Scientist: The target is a hydrogenase maturation protease from an Anaerolineae bacterium. The site is a mostly helical surface mixing hydrophobic and charged side chains, and the binder is a three-helix miniprotein of 85 residues.

The target sequence is: MLLIIACGNSLRSDDGAGLIFAERLEYACRALDVVVERISVHQLLPELAADIAAEVVQAVVFVDTRLAAPGDLPALQPLSPKAASPSVGHHLTPAVLLLYAQALYHHCPPAWQITIPGVNFDHGESLSETAQNALAHVSVLARQITARLDDPRRNAKEL

The starting binder is: MEELKRRYDELYDEYDEVMDEILRNPALVDPLSPRLEEINEEIFKVKLEILADNLSPEQIENKREYHREFSKFQREDLRLLKAAQ

Here is the predicted structure of the unmutated complex.
Amino acid sequence: MLLIIACGNSLRSDDGAGLIFAERLEYACRALDVVVERISVHQLLPELAADIAAEVVQAVVFVDTRLAAPGDLPALQPLSPKAASPSVGHHLTPAVLLLYAQALYHHCPPAWQITIPGVNFDHGESLSETAQNALAHVSVLARQITARLDDPRRNAKEL
Amino acid sequence: MEELKRRYDELYDEYDEVMDEILRNPALVDPLSPRLEEINEEIFKVKLEILADNLSPEQIENKREYHREFSKFQREDLRLLKAAQ
Repeated sequence: MLLIIACGNSLRSDDGAGLIFAERLEYACRALDVVVERISVHQLLPELAADIAAEVVQAVVFVDTRLAAPGDLPALQPLSPKAASPSVGHHLTPAVLLLYAQALYHHCPPAWQITIPGVNFDHGESLSETAQNALAHVSVLARQITARLDDPRRNAKEL
Repeated sequence: MEELKRRYDELYDEYDEVMDEILRNPALVDPLSPRLEEINEEIFKVKLEILADNLSPEQIENKREYHREFSKFQREDLRLLKAAQ
């Protein structure tokens, strides 16, 4: 099973783009014959480590929006618990959450992050042109994720 | 079997290349969409050839339905890219 964890706020303009992207990504991956579950949150919580570590989870993809320059495109980036810095910040990051899954449940599946470029985070529900353009990338990212699930040897070095 | 898996990998690489060109220049949606559709169909065909030895007719039809849904989704993404120009 693929687990998608999306983080954002639909009432803060482009901050909701990650949630929309993840919903469309779930549909596209299912259309590629992948068993998918999606969890949507305002922010990452330690309890998600149990969901990530579940035996049924073959891979996890995190989706959120980040402030970016116009024209930046979403990309699938590998994650590892080794990138976590437990002494930095009061916000839980995807890498720290993977570290929790490994430390508490002794299981951390292959993980990736998709960062959606956003330029407007003011109150509102409208997406900027930058964020709207990023939503047209769902099918190509779904294809990339499926390729990694179908052929582990192609990305063995990344895991 | 090794030839089919090699063909599958090559098709994924070509899909990425064609899609990269479209994403860098959405004016190429119309001229490149036929090629992208061909690659999408060949990926599905090769996937079925790899998997088909023990699939029932019902399982094959379910996979064809999923493939049709993805093809529709991909066409919608391409329309959105073109419209963003």

Colleague: Every structure and binding effect here is a model prediction, not an experimental finding. Each mutant is built on the running best and compared with it.

Scientist: Binder Lys47, in helix 2, only grazes target Leu32, Asp33 and Asp150. Would Lys47 to His disrupt binding?

Colleague: Yes, predicted binding is severely disrupted, and no reliable pose emerges. Such light contacts hardly explain that, though a long, positive side chain may suit the two nearby aspartates.

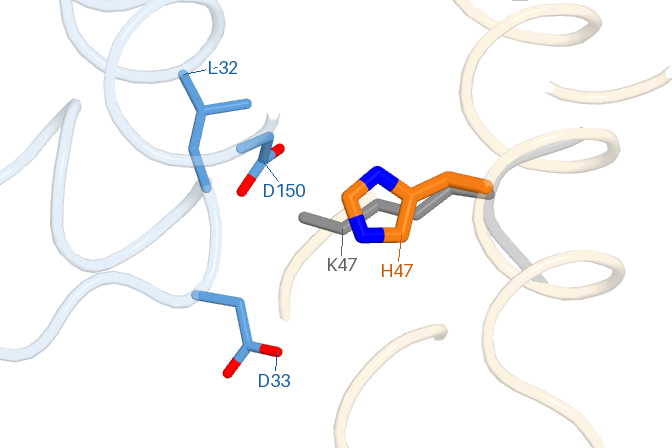
Binder Lys47 to His, with the old side chain gray, the new one orange, and target Leu32, Asp33 and Asp150 blue. Dashes in these pictures mark polar contacts in a single prediction; a bond that most other predictions lack is treated as absent in the text.

Scientist: Binder Asp77, in helix 3, forms a salt bridge with target Arg24, rests against Ala136, and hydrogen-bonds to Ser139, including its backbone. Classify the effect of Asp77 to Tyr on binding.

Colleague: Greatly decreased, in the prediction, with no convincing placement. A bulky, neutral ring probably cannot reproduce the short carboxylate's hydrogen bonds.

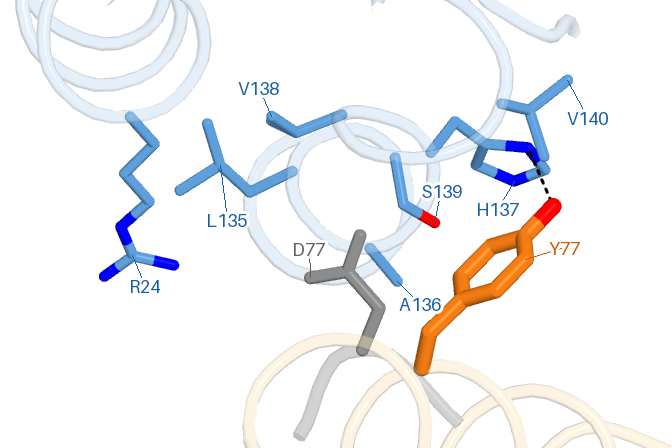
Binder Asp77 to Tyr, with target Arg24, Ala136 and Ser139.

Scientist: Binder Leu81, a turn further along, lies against target Ala136. Assume Leu81 to Phe were introduced. Is binding predicted to drop?

Colleague: Yes, it's predicted to drop, and the pose becomes uncertain. The rigid ring may fit this spot less well than leucine.

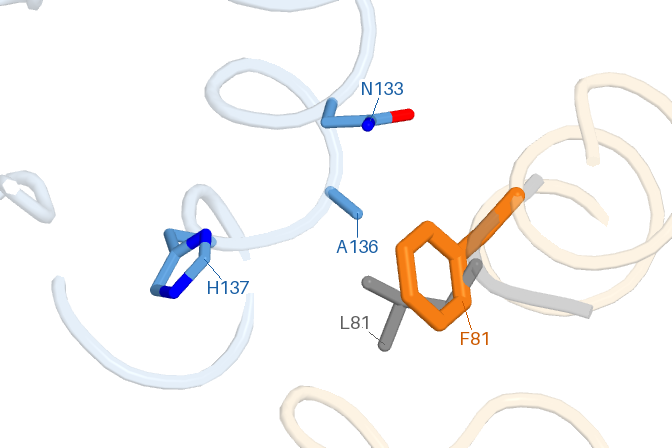
Binder Leu81 to Phe, with target Asn133, Ala136 and His137.

Scientist: Its neighbour Leu80 just brushes target Arg24 and Ala136. Before I put Leu80 to Gln on the order sheet, does it hurt binding?

Colleague: No, it's predicted to help, and it joins the running best. Gln80 still only brushes target Ala136, while binder Lys63 gains packing against target Asp33. A polar residue may suit this rim position, but the contacts give no clear reason.

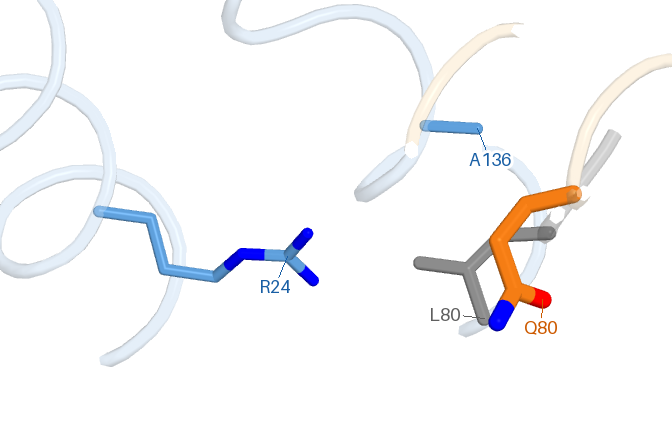
Binder Leu80 to Gln, with target Arg24 and Ala136.

Scientist: Binder Leu23, in helix 1, now skims target His137 and Val140, while Lys47 bonds to the target's Leu32 backbone and pairs with Asp33. How would you characterise the impact of Leu23 to Ile plus Lys47 to Asn on the bound state?

Colleague: The modelled bound state is strongly destabilised, with no dependable pose. Losing lysine's charge and reach would fit the histidine result, but the two mutations can't be separated.

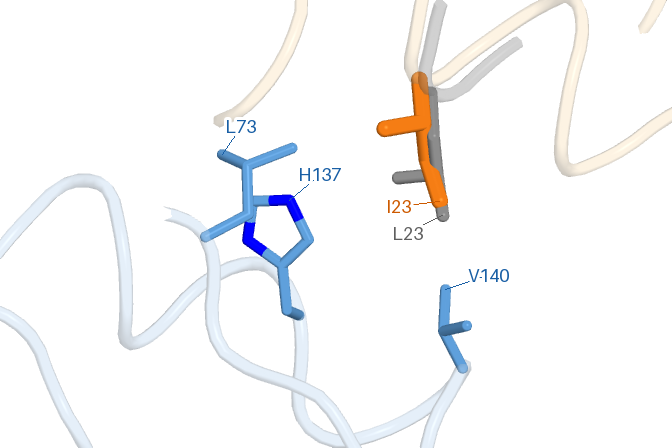
Binder Leu23 to Ile, with target Leu73, His137 and Val140.

Scientist: Binder Gln74, in helix 3, sits against target Ser139. Would Gln74 to Asp disrupt binding?

Colleague: Yes, predicted binding falls sharply, even though Asp74 keeps that contact and adds a hydrogen bond. Elsewhere, contacts come and go, with binder Tyr8 losing its packing on target Asp150. Perhaps another negative charge near binder Asp77 is costly.

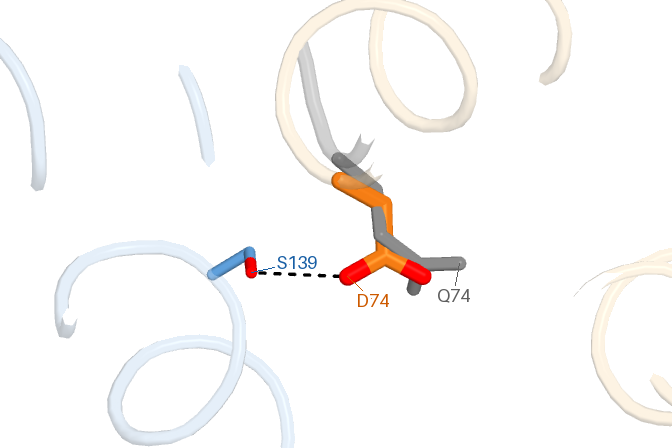
Binder Gln74 to Asp, with target Ser139.

Scientist: Binder Tyr8, in helix 1, leans on target Asp150 and hydrogen-bonds to it. Classify the effect of Tyr8 to Arg.

Colleague: Predicted binding is greatly decreased. Arg8 finds no lasting partner, the binder shifts, and its Tyr12 and Tyr15 lose contacts with target Arg143, which pairs with binder Asp16 instead. In this design, Tyr8 seems to help position helix 1.

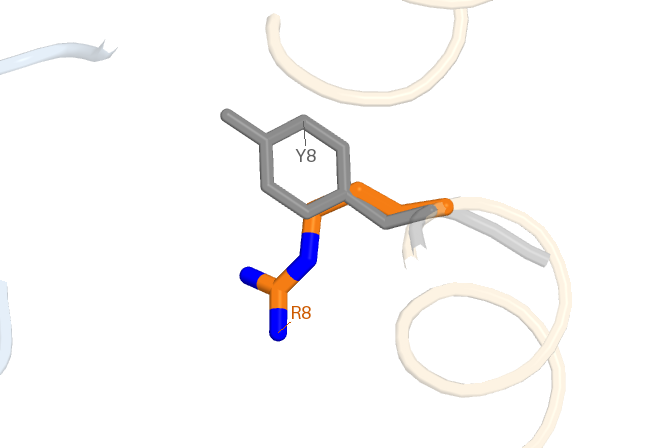
Binder Tyr8 to Arg in close-up.

Scientist: Binder Tyr15, also in helix 1, rests on target Arg143. With Tyr15 to Trp, is binding predicted to drop?

Colleague: No, it's predicted to stay level, so tyrosine stays. Trp15 keeps target Arg143 and also reaches Val140. Either ring apparently serves against the arginine, and the extra surface brings no evident benefit.

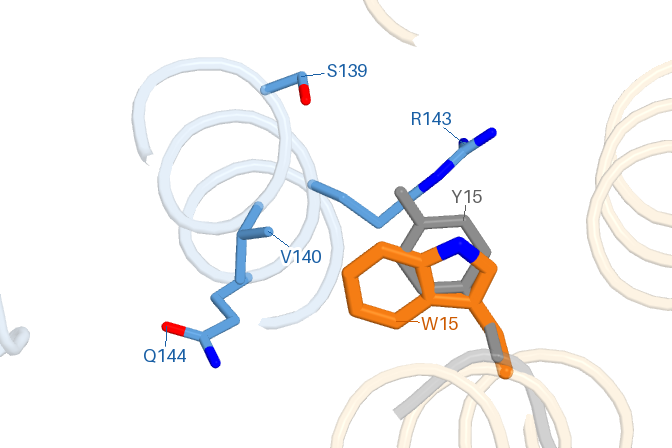
Binder Tyr15 to Trp, with target Val140 and Arg143.

Scientist: Binder Phe70, in helix 3, nestles against target Ala31, Leu32 and Ser139. Before I order Phe70 to Ile, does it hurt binding?

Colleague: Yes, predicted binding suffers badly, and no trustworthy pose remains. Isoleucine is hydrophobic too, but is probably too short and branched to span the two target helices.

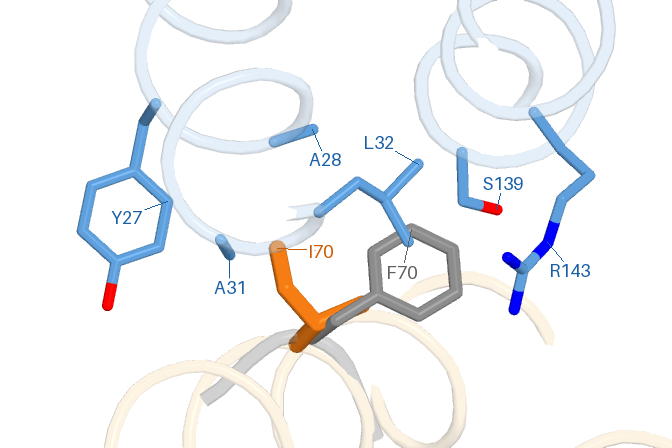
Binder Phe70 to Ile, with target Ala31, Leu32 and Ser139.

Scientist: How does Phe70 to Tyr, at that same spot, affect the bound state?

Colleague: It's strongly destabilised in the model. Tyr70 touches target Ala28 and Ala31 but leaves Leu32 and Ser139, and the binder moves, separating its Tyr8 from target Asp150. The likely trouble is a hydroxyl at the ring's tip in a largely nonpolar patch.

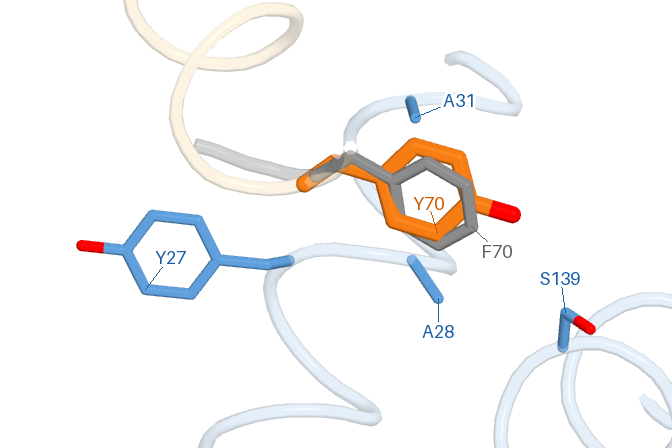
Binder Phe70 to Tyr, with target Ala28, Ala31 and Ser139.

Scientist: In helix 3, binder Tyr66 covers target Ala31 and Asp33, and Phe73 contacts target Arg24, Tyr27, Ala28, Val138 and Ser139. Would Tyr66 to Asn with Phe73 to Met disrupt binding?

Colleague: No, the pair enhances predicted binding, and both carry forward. Asn66 keeps target Ala31 and hydrogen-bonds to Asp33, while Met73 touches only Tyr27 and Ala28. Binder Tyr8 lets go of target Asp150. The new bond or methionine's flexibility could help, but neither mutation is tested alone.

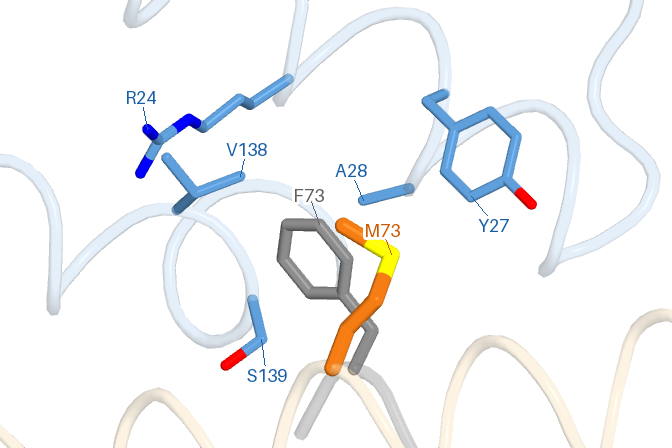
Binder Phe73 to Met, with target Arg24, Tyr27, Ala28, Val138 and Ser139.

Scientist: Binder Ile43, in helix 2, lies against target Arg143. Classify the effect of Ile43 to Thr.

Colleague: Essentially unchanged, by prediction, so isoleucine stays. Thr43 hardly reaches target Arg143, and binder Tyr12 loses its hydrogen bond there. Other binder residues surrounding that arginine may cushion the loss.

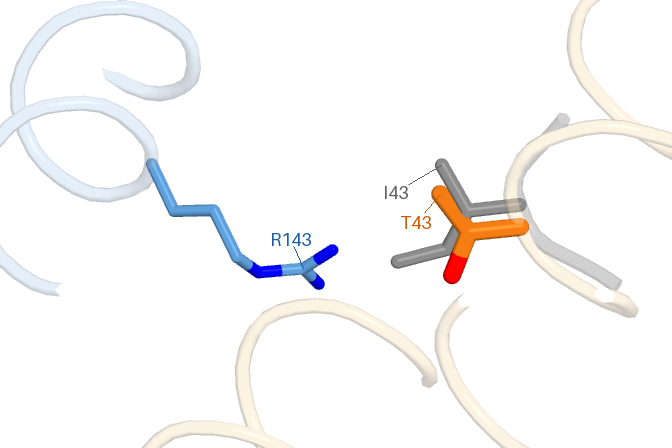
Binder Ile43 to Thr, with target Arg143.

Scientist: Binder Asp77 still touches target Ala136 and bonds to Ser139, now without the Arg24 salt bridge. Assume Asp77 to Gln. Is binding predicted to drop?

Colleague: Yes, it's predicted to drop steeply, with no credible pose. Glutamine can hydrogen-bond, but it is longer and uncharged, which probably spoils the close fit to the serine.

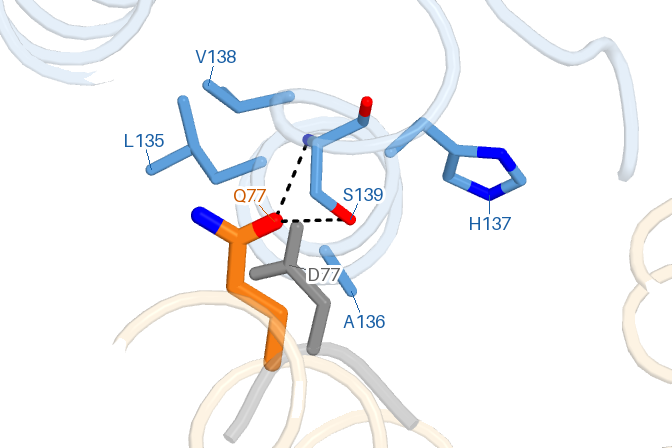
Binder Asp77 to Gln, with target Ala136 and Ser139.

Scientist: Binder Tyr12, in helix 1, bonds to target Arg143 and packs against it and Ala147. Phe70 touches target Ala31, Leu32, Ser139 and Arg143. Does ordering Tyr12 to Arg with Phe70 to Trp hurt binding?

Colleague: No, it's predicted to be essentially neutral, and neither is kept. Arg12 pairs with target Asp150 but sits near the like-charged Arg143. Trp70 retains phenylalanine's contacts and adds target Ala28. A large ring without a hydroxyl seems acceptable there, although the two effects could be cancelling.

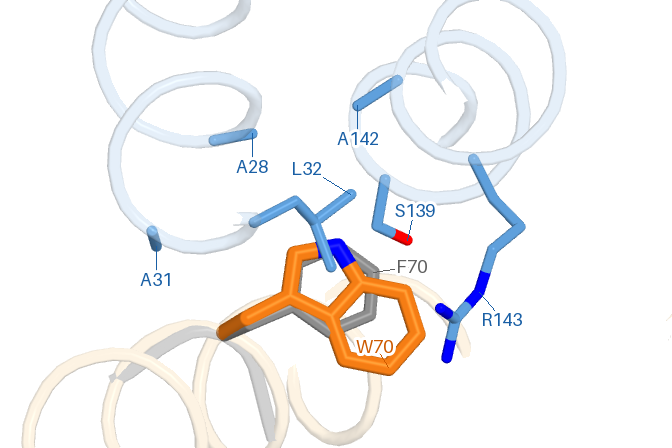
Binder Phe70 to Trp, with target Ala28, Ala31, Leu32, Ser139 and Arg143.

Scientist: Binder Leu51, in helix 2, rests against target Arg153. What does Leu51 to Phe do to the bound state?

Colleague: The modelled stability is about the same, so leucine remains. Phe51 touches target Asp150 instead, binder Tyr8 regains that aspartate, and binder Lys47 switches to it from target Asp33. These exchanges seem to balance.

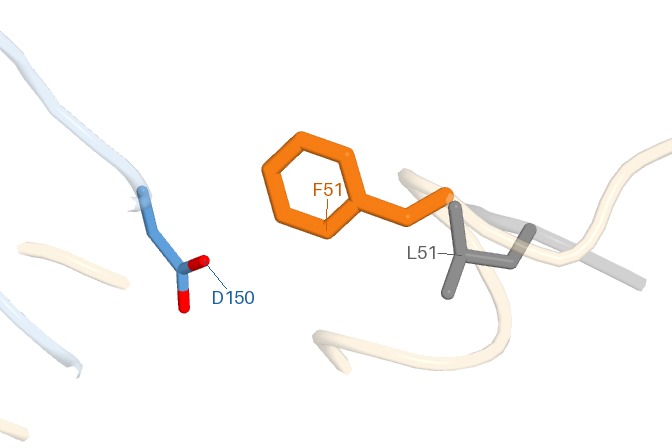
Binder Leu51 to Phe, with target Asp150.

Scientist: Back to binder Asp77, against target Ala136 and bonded to Ser139. Would Asp77 to Asn disrupt binding?

Colleague: Yes, predicted binding weakens, though less than with glutamine. Asn77 keeps the same contacts, including the backbone bond. Taken together, the substitutions suggest that short length preserves the geometry and negative charge strengthens the hydrogen bonds.

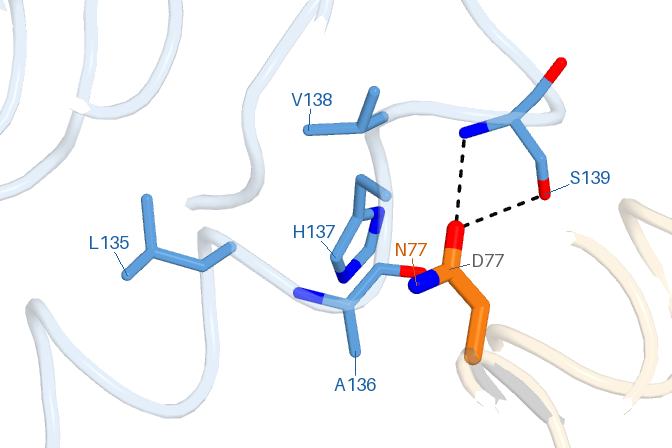
Binder Asp77 to Asn, with target Ala136 and Ser139.

Scientist: And binder Leu51 again, against target Arg153: classify the effect of Leu51 to Glu.

Colleague: Predicted binding is about unchanged, and the mutation isn't kept. Glu51 forms no persistent target contact, despite the nearby arginine, and binder Lys47 again moves to target Asp150. With both a ring and an acid tolerated, this position probably contributes little.

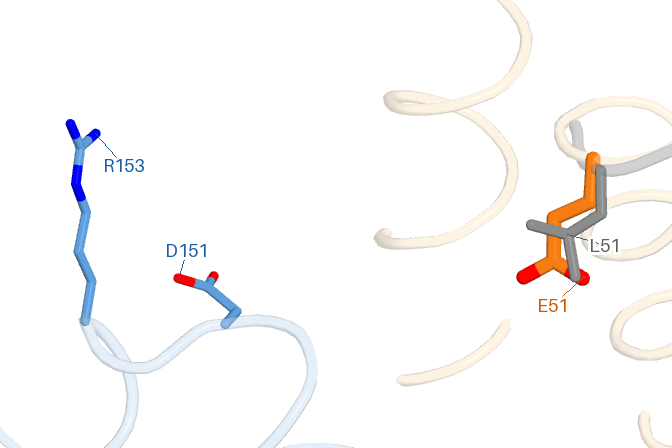
Binder Leu51 to Glu, with target Asp151 and Arg153.

Scientist: In the running best, binder Tyr8 only grazes target Arg154. Assume Tyr8 to Arg were introduced here. Is binding predicted to drop?

Colleague: No, it's predicted to rise, and this becomes the running best. Arg8 lies against target Asp150 and hydrogen-bonds to its backbone. Binder Tyr12 and Lys47 also turn to Asp150, giving up bonds to target Arg143 and Asp33, respectively. The same mutation was very damaging before positions 66 and 73 changed. Plausibly, tyrosine then had a contact worth keeping, whereas now it has little to lose.

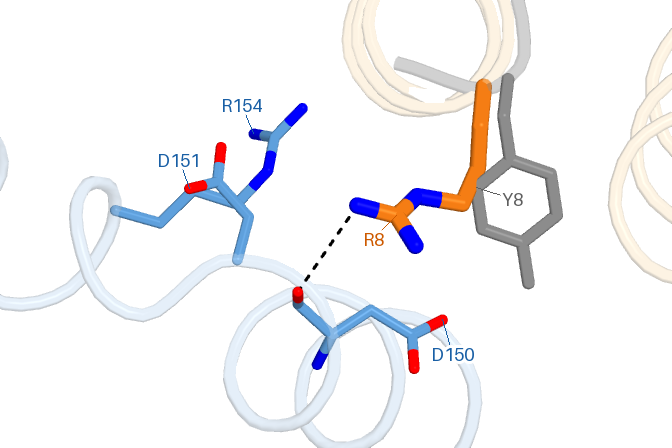
Binder Tyr8 to Arg, with target Asp150, Asp151 and Arg154.

Scientist: Which design comes out best overall?

Colleague: That one, carrying Tyr8 to Arg, Tyr66 to Asn, Phe73 to Met and Leu80 to Gln. It is predicted to bind far better than the start, with a confidently modelled interface.

Its sequence is: MEELKRRRDELYDEYDEVMDEILRNPALVDPLSPRLEEINEEIFKVKLEILADNLSPEQIENKRENHREFSKMQREDLRQLKAAQ

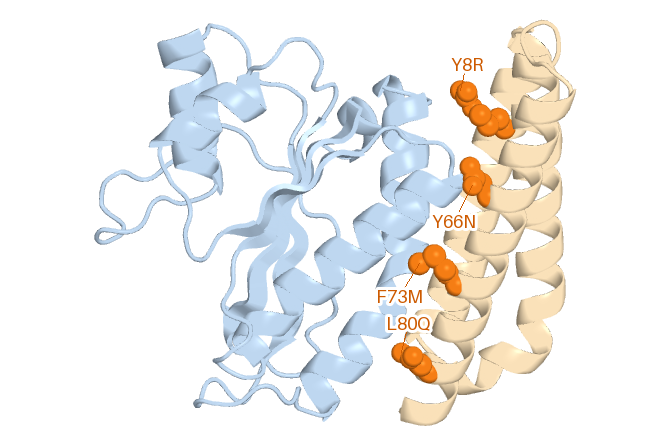
The final complex, with the target pale blue, the binder pale orange, and side chains that differ from the start as orange spheres.

Scientist: So what does this target want from a binder?

Colleague: The predictions favor two anchors on binder helix 3: Phe70 across target Ala31, Leu32, Ser139 and Arg143, and a short, negative Asp77 bonded to target Ser139. They also favor a long, positive Lys47 near the target's aspartates, Leu81 against target Ala136, and polar Gln80 at the rim. Asn66 and Met73 are favored as a pair, and Arg8 beside target Asp150 only with that pair in place. Binder positions 15, 43 and 51 look tolerant.

They argue against isoleucine or tyrosine at binder position 70, longer or neutral residues at 77, histidine at 47, aspartate at 74 and phenylalanine at 81. Extra contacts alone don't ensure better predicted binding, and a mutation's value can reverse as the rest of the binder changes.